Fitting a nanobody to a Microbacterium NAD-binding protein

A phenylalanine sits at the end of a helix on our target, an NAD-binding protein from Microbacterium, just before the chain turns through a short loop into another helix. Around it lie small and greasy side chains, along with glutamates and arginines. Our binder is a nanobody, whose three variable loops (CDR1, CDR2 and CDR3) rise from a supporting framework.

The target sequence, possibly one domain of the protein: MEGLGPVLDALAAPGGVEVIGTDPADAQTVKLLSNLLWFGQVIAVTEALLLGRAMGLEPATLRALLATRAGSSVVLERDYEAVLRGDYMASFSLDRVIEQLATASALATELHVPFELSTLVEKTHRAAREAFGPIAGELLAARLLEERDGRALRA

The starting nanobody: QVQLQESGGGLVQAGGSLRLSCAASGTTSGILVTGWYRQAPGKEREFVATIFRSGSTHYADSVKGRFTISRDNAKNTVYLQMNSLKPEDTAVYYCAVRLIYAYTFDYWGQGTQVTVSS

None of these binders has been made or tested, so every structure and outcome is computed. Residues are numbered sequentially along each chain, with no antibody numbering scheme. Each candidate carries mutations in the binder and is compared with the parent, the best design up to that point.

1. Problem: Is a candidate with Leu32 to Tyr and Thr104 to Arg worse at binding than the parent? Solution: Yes, it is predicted to be far worse. In the parent, Leu32 of CDR1 rests against the target's Glu147 and Arg148, while Thr104 of CDR3 makes no lasting contact. The candidate has no reliable binding pose. Tyrosine may be too bulky, or the added positive charge unwelcome, but we cannot separate the effects.

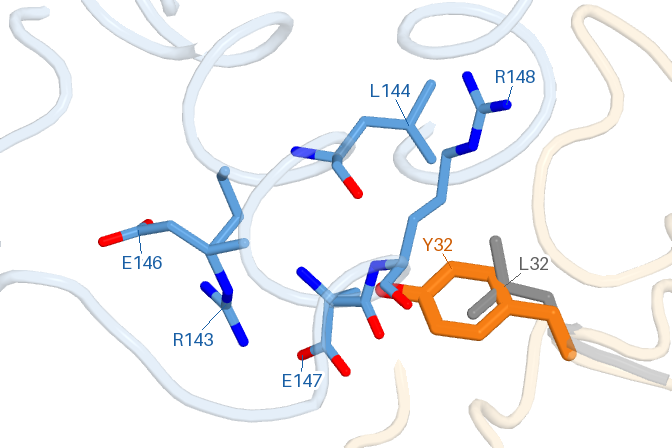
Leu32 to Tyr, overlaid on the parent's pose near target Glu147 and Arg148, with the old side chain gray, the new one orange and target residues blue. Here and below, any dashes link polar atoms that lie close in one sampled model; a bond that most other predictions lack is treated as absent in the text.

2. Problem: Suppose Thr50 to Leu is introduced. What happens to binding? Solution: It is expected to weaken sharply. Thr50, in CDR2, nestles against the target's Ala131 and hydrogen bonds to its backbone. Leucine is larger and has no hydroxyl, which may explain why no convincing complex emerges.

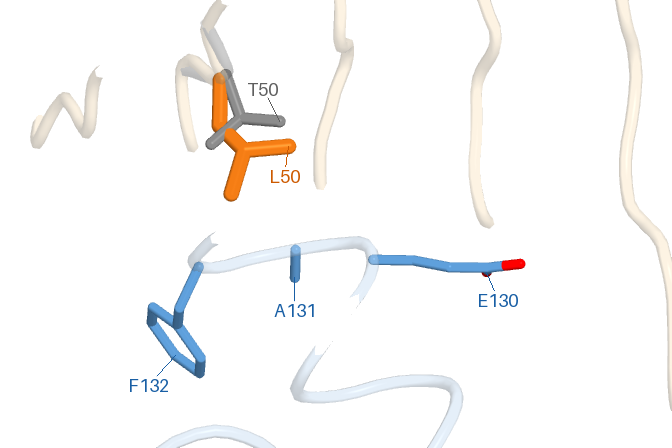
Thr50 to Leu, overlaid on the parent's pose beside target Glu130, Ala131 and Phe132.

3. Problem: Would a candidate with Thr50 to Val and Thr104 to Tyr outcompete the parent for the target? Solution: No, it is predicted to lose badly. Valine has nearly threonine's shape, with a methyl replacing the hydroxyl, so its side chain cannot bond to the backbone of target Ala131. That is a plausible reason for the uncertain pose, though the large ring added at the binder's previously unengaged position 104 could also contribute.

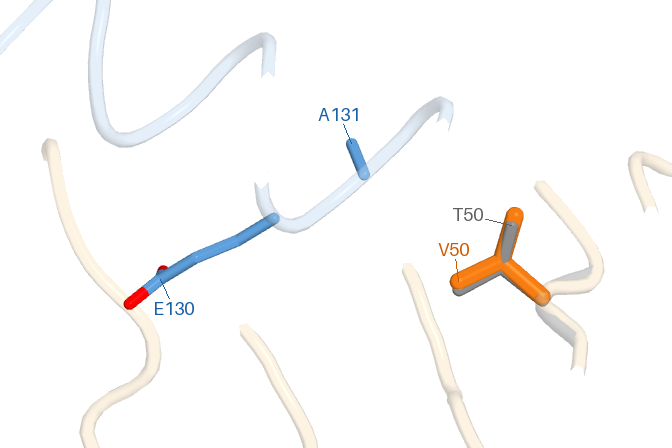
Thr50 to Val, overlaid on the parent's pose beside target Glu130 and Ala131.

4. Problem: Does the Val33 to Ala candidate bind more tightly than the parent? Solution: No, the modelled binding is much weaker. Val33 of CDR1 only grazes the target's Ala131, yet trimming it leaves no dependable pose. So light a contact does not explain the result; perhaps valine supports the shape of the binder's own loops.

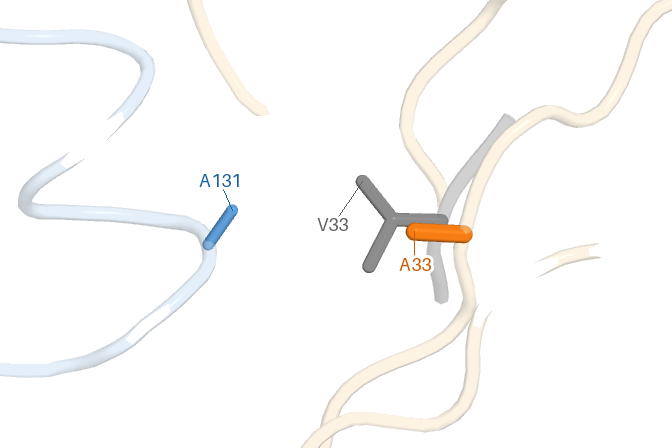
Val33 to Ala near target Ala131.

5. Problem: Is the Ser56 to Gly candidate a poorer binder than the parent? Solution: Yes, far poorer in the prediction. Ser56 of CDR2 hydrogen bonds to the target's Arg143. Glycine removes the hydroxyl and makes the backbone more flexible, and either change could be why the candidate cannot be placed with confidence.

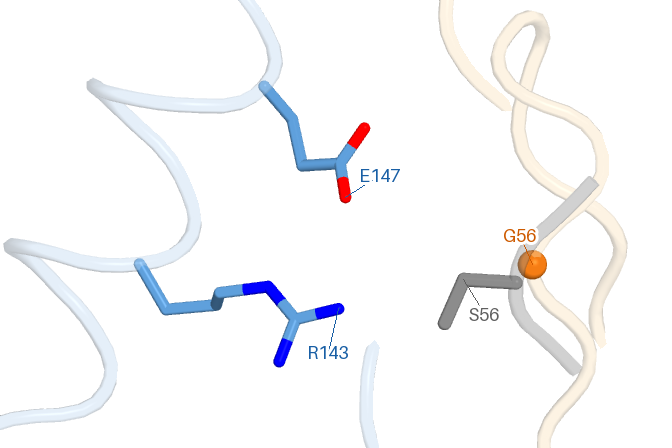
Ser56 to Gly near target Arg143 and Glu147.

6. Problem: Suppose we combine Val33 to Asn with Ser54 to Ala. How does binding respond? Solution: It is predicted to fall steeply, with no trustworthy pose. Alanine lacks the hydroxyl with which Ser54 of CDR2 can bond to the target's Glu147, and asparagine puts a polar group where valine brushes target Ala131. Either mutation might be responsible.

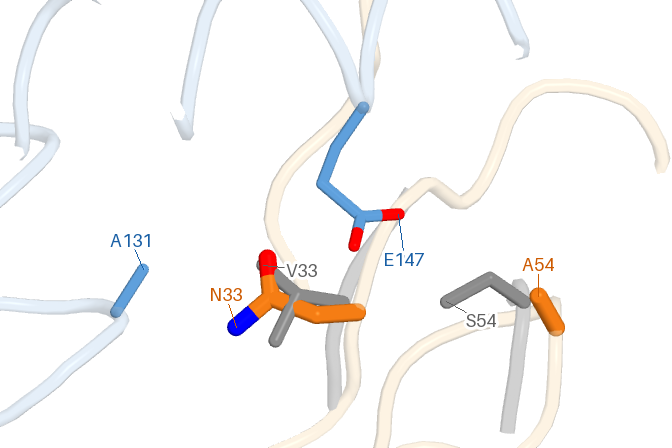
Ser54 to Ala and Val33 to Asn, overlaid on the parent's pose near target Glu147 and Ala131.

7. Problem: Would the Arg98 to Gly candidate outcompete the parent? Solution: Yes, by a wide predicted margin. Arg98 of CDR3 lies against the target's Ala127 and forms a salt bridge with Glu130. Glycine gives up both, but the binder's Phe105 now settles onto target Ala131. Arginine may have been crowding CDR3, or costing more to strip of water than its salt bridge repaid. This candidate becomes the parent.

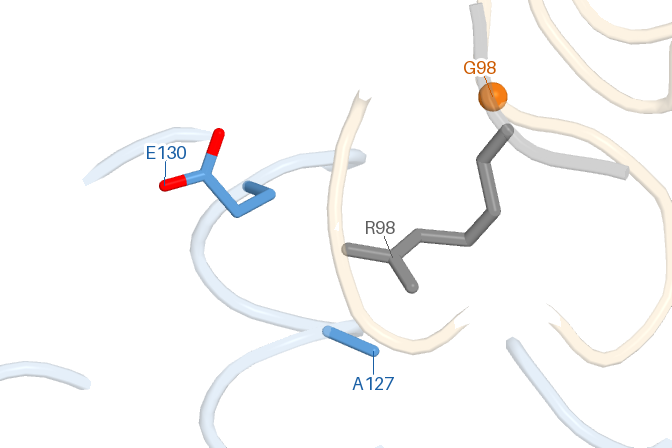
Arg98 to Gly near target Ala127 and Glu130.

8. Problem: Does a candidate with Leu32 to Ile and Phe52 to Tyr hold the target more tightly? Solution: No, much less tightly according to the model, and its pose is unresolved. In the starting design, Phe52 of CDR2 fits among the target's Ala131, Phe132, Leu144 and Glu147, a largely greasy spot where an added hydroxyl may lack room. Isoleucine branches closer to the backbone than leucine and may sit poorly against target Glu147 and Arg148. Neither explanation is isolated.

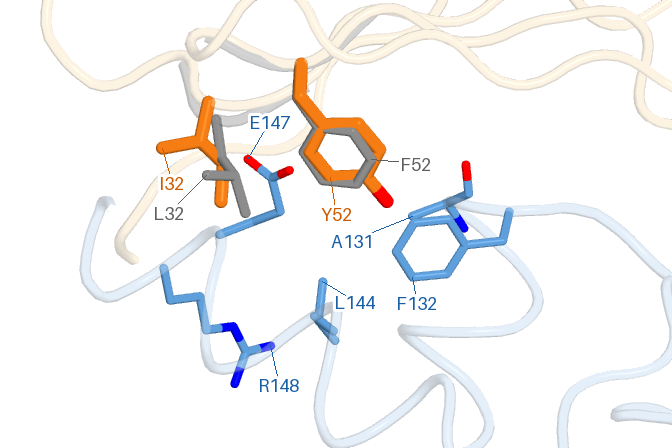
Phe52 to Tyr and Leu32 to Ile, overlaid on the parent's pose near target Ala131, Phe132, Leu144, Glu147 and Arg148.

9. Problem: Is the Thr50 to Glu candidate worse at binding than the parent? Solution: Yes, the computed outcome is far worse, without a credible pose. Glutamate is polar, but it is longer than threonine and, when charged, cannot donate a hydrogen bond. It probably cannot reproduce the link to target Ala131, and it brings negative charge near target Glu130.

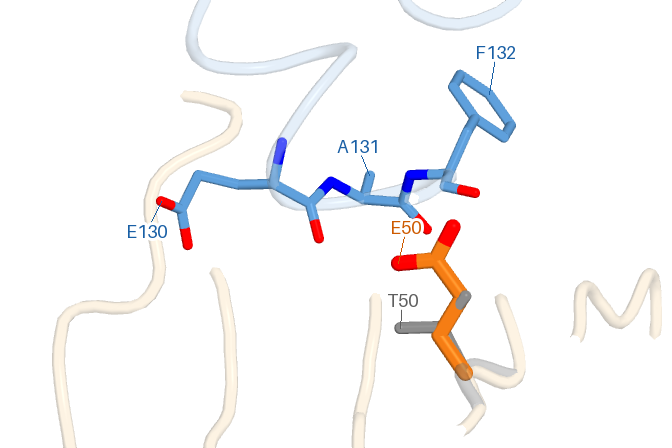
Thr50 to Glu, overlaid on the parent's pose beside target Glu130, Ala131 and Phe132.

10. Problem: Suppose His58 to Trp is introduced. What becomes of binding? Solution: It is expected to improve. His58, on the flank of CDR2, touches only the target's Phe132. Tryptophan keeps that contact and extends to Ile135, Leu140 and Arg143. Its broad ring system plausibly covers enough nonpolar surface to outweigh a contact lost nearby, between the binder's Phe52 and target Leu144. Trp58 joins Gly98 in the new parent.

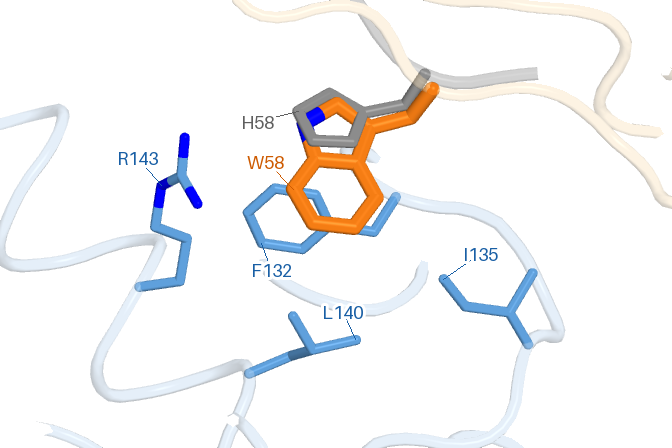
His58 to Trp among target Phe132, Ile135, Leu140 and Arg143.

11. Problem: Would the Ala102 to Ser candidate beat the parent to the target? Solution: Probably not; the predictions are evenly matched. This CDR3 residue hydrogen bonds to the target's Arg148 through its own backbone, which serine does too. Elsewhere, the binder's Tyr37 gains a hydrogen bond to target Glu130 and Phe52 regains Leu144, without an evident benefit. The parent keeps alanine.

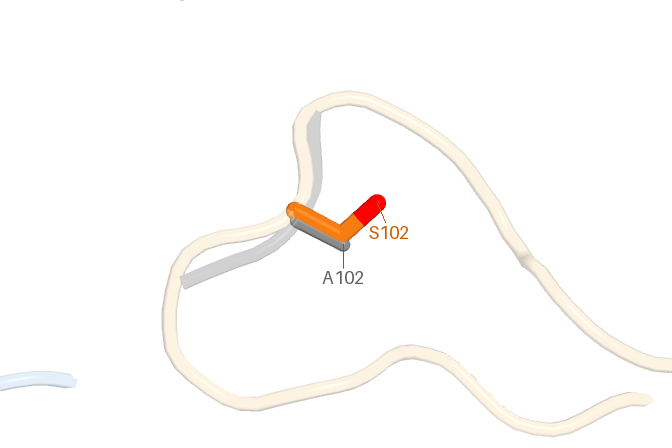
Ala102 to Ser, with no target residue close enough to be drawn.

12. Problem: Does a candidate with Gly98 to Met and Ile100 to Thr bind more tightly? Solution: Yes, it is predicted to. Methionine reaches the target's Ala127, which glycine does not, and does so without arginine's charge. Thr100, also in CDR3, preserves isoleucine's backbone hydrogen bond and packing with target Arg148. The new contact is a tempting explanation, but the gain belongs to the pair, and both mutations carry forward.

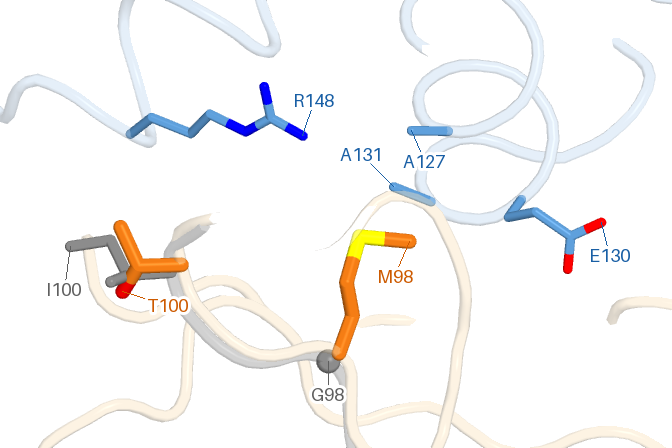
Ile100 to Thr and Gly98 to Met near target Ala127, Glu130, Ala131 and Arg148.

13. Problem: Is the Phe105 to Leu candidate a weaker binder than the parent? Solution: No, they are comparable in the model. Phe105 of CDR3 leans on the target's Glu130 and Ala131, while leucine reaches only Glu130. An aromatic ring seems dispensable here, at least with another hydrophobic side chain in its place. With nothing gained, Phe105 stays.

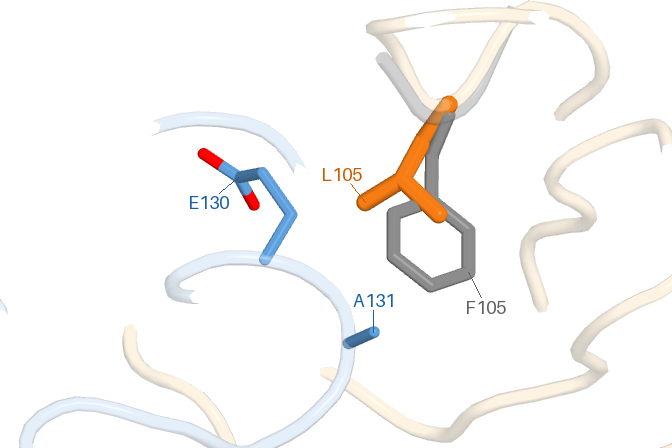
Phe105 to Leu beside target Glu130 and Ala131.

14. Problem: Suppose Thr50 to Pro arrives together with Phe52 to Leu. What happens to binding? Solution: It is predicted to weaken greatly. Proline loses the hydrogen bond to target Ala131 and merely skims it. Leu52 retains target Phe132 and Glu147 but lets go of Ala131, and the binder's Trp58 loses Leu140 and Arg143. In return, binder Arg53 bonds to the backbone of Glu147, and Met98 adds contacts with Glu130 and Ala131. These apparently cannot make up for a loosened CDR2, whichever mutation causes it.

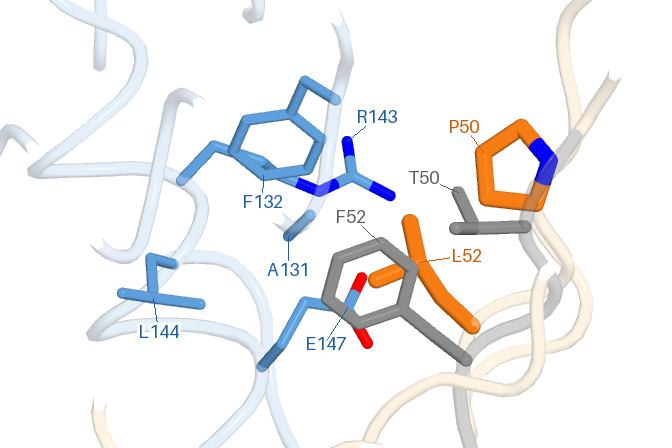
Phe52 to Leu and Thr50 to Pro near target Ala131, Phe132, Arg143, Leu144 and Glu147.

15. Problem: Would the Met98 to Val candidate outcompete the parent? Solution: No, it is expected to lose heavily. Valine falls short of the target's Ala127, and the binder's Phe105 comes off Ala131. Lost contacts seem an incomplete explanation, since glycine does well without Ala127 and Leu105 manages without Ala131. Valine's branching next to the backbone may disturb CDR3 in a way that glycine and methionine do not.

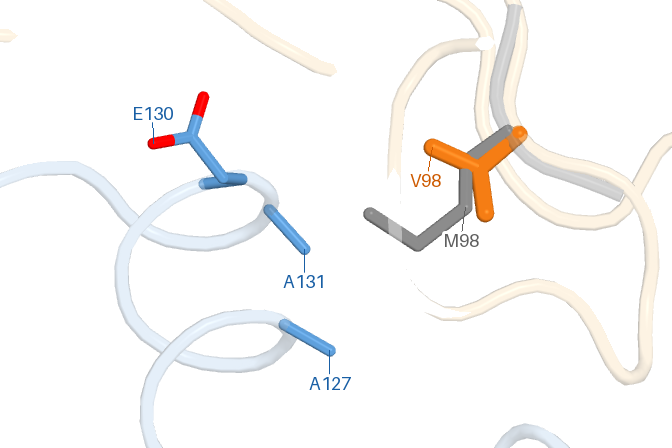
Met98 to Val near target Ala127, Glu130 and Ala131.

16. Problem: Does the Thr50 to Tyr candidate bind more tightly than the parent? Solution: No, predicted binding is far weaker, and no pose can be trusted. Tyrosine has a hydroxyl, but carries it at the far end of a large ring. The bond to the backbone of target Ala131 seems to need a donor on a short side chain, which would fit every replacement tried here.

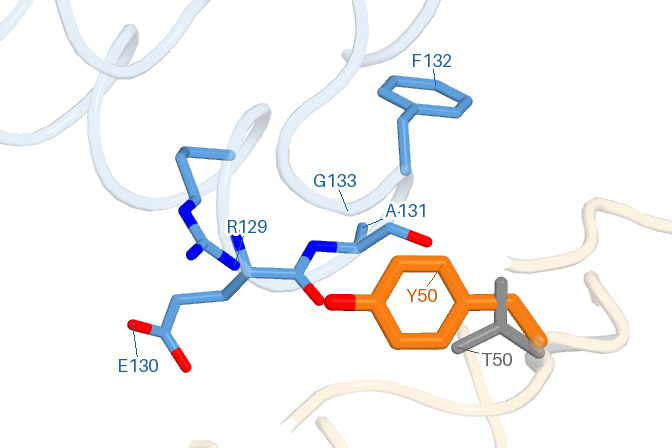
Thr50 to Tyr, overlaid on the parent's pose beside target Arg129, Glu130, Ala131, Phe132 and Gly133.

The best design overall is candidate 12, which differs from the start by His58 to Trp, Arg98 to Met and Ile100 to Thr. It is predicted to bind far better than the starting nanobody, with a confidently modelled interface.

Its sequence: QVQLQESGGGLVQAGGSLRLSCAASGTTSGILVTGWYRQAPGKEREFVATIFRSGSTWYADSVKGRFTISRDNAKNTVYLQMNSLKPEDTAVYYCAVMLTYAYTFDYWGQGTQVTVSS

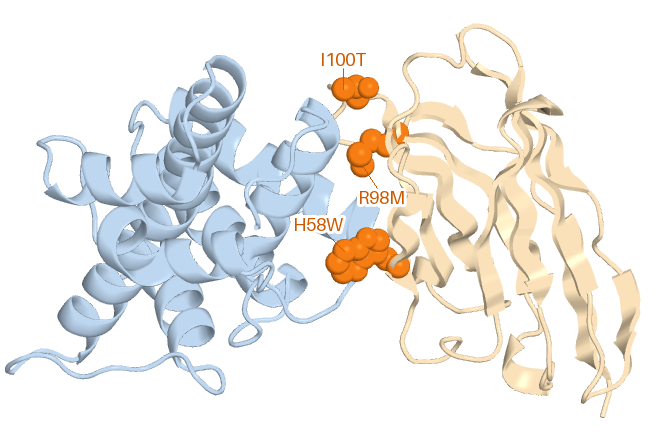
The final complex, with the target pale blue, the binder pale orange and side chains that differ from the start as orange spheres.

So what does this target want? The predictions favor aromatic cover around its Phe132, supplied by the binder's Phe47, Phe52 and Trp58, with the tryptophan spreading onto target Ile135, Leu140 and Arg143. Alongside these, they favor small hydroxyl side chains: Thr50 for the backbone of target Ala131, Ser56 for Arg143 and, less certainly, Ser54 for Glu147.

In CDR3, the models favor an uncharged residue without branching at position 98, best of all methionine against target Ala127 when paired with Thr100. Phenylalanine and leucine both serve at 105. Target Arg148 is held by the backbones of binder residues 100 and 102, which tolerate the side-chain swaps tried, and by Leu32 and Arg53. The binder's Tyr37 and Tyr103, never varied, complete the interface along the helix running from target Lys123 to Glu130.

The predictions argue against replacing Thr50, shrinking Val33, stripping Ser56 to glycine, or putting valine at 98. Changes at 32, 52, 54 and 104 fare badly too, though only ever tried in pairs. Nor do the predictions favor arginine at 98, despite its salt bridge to target Glu130.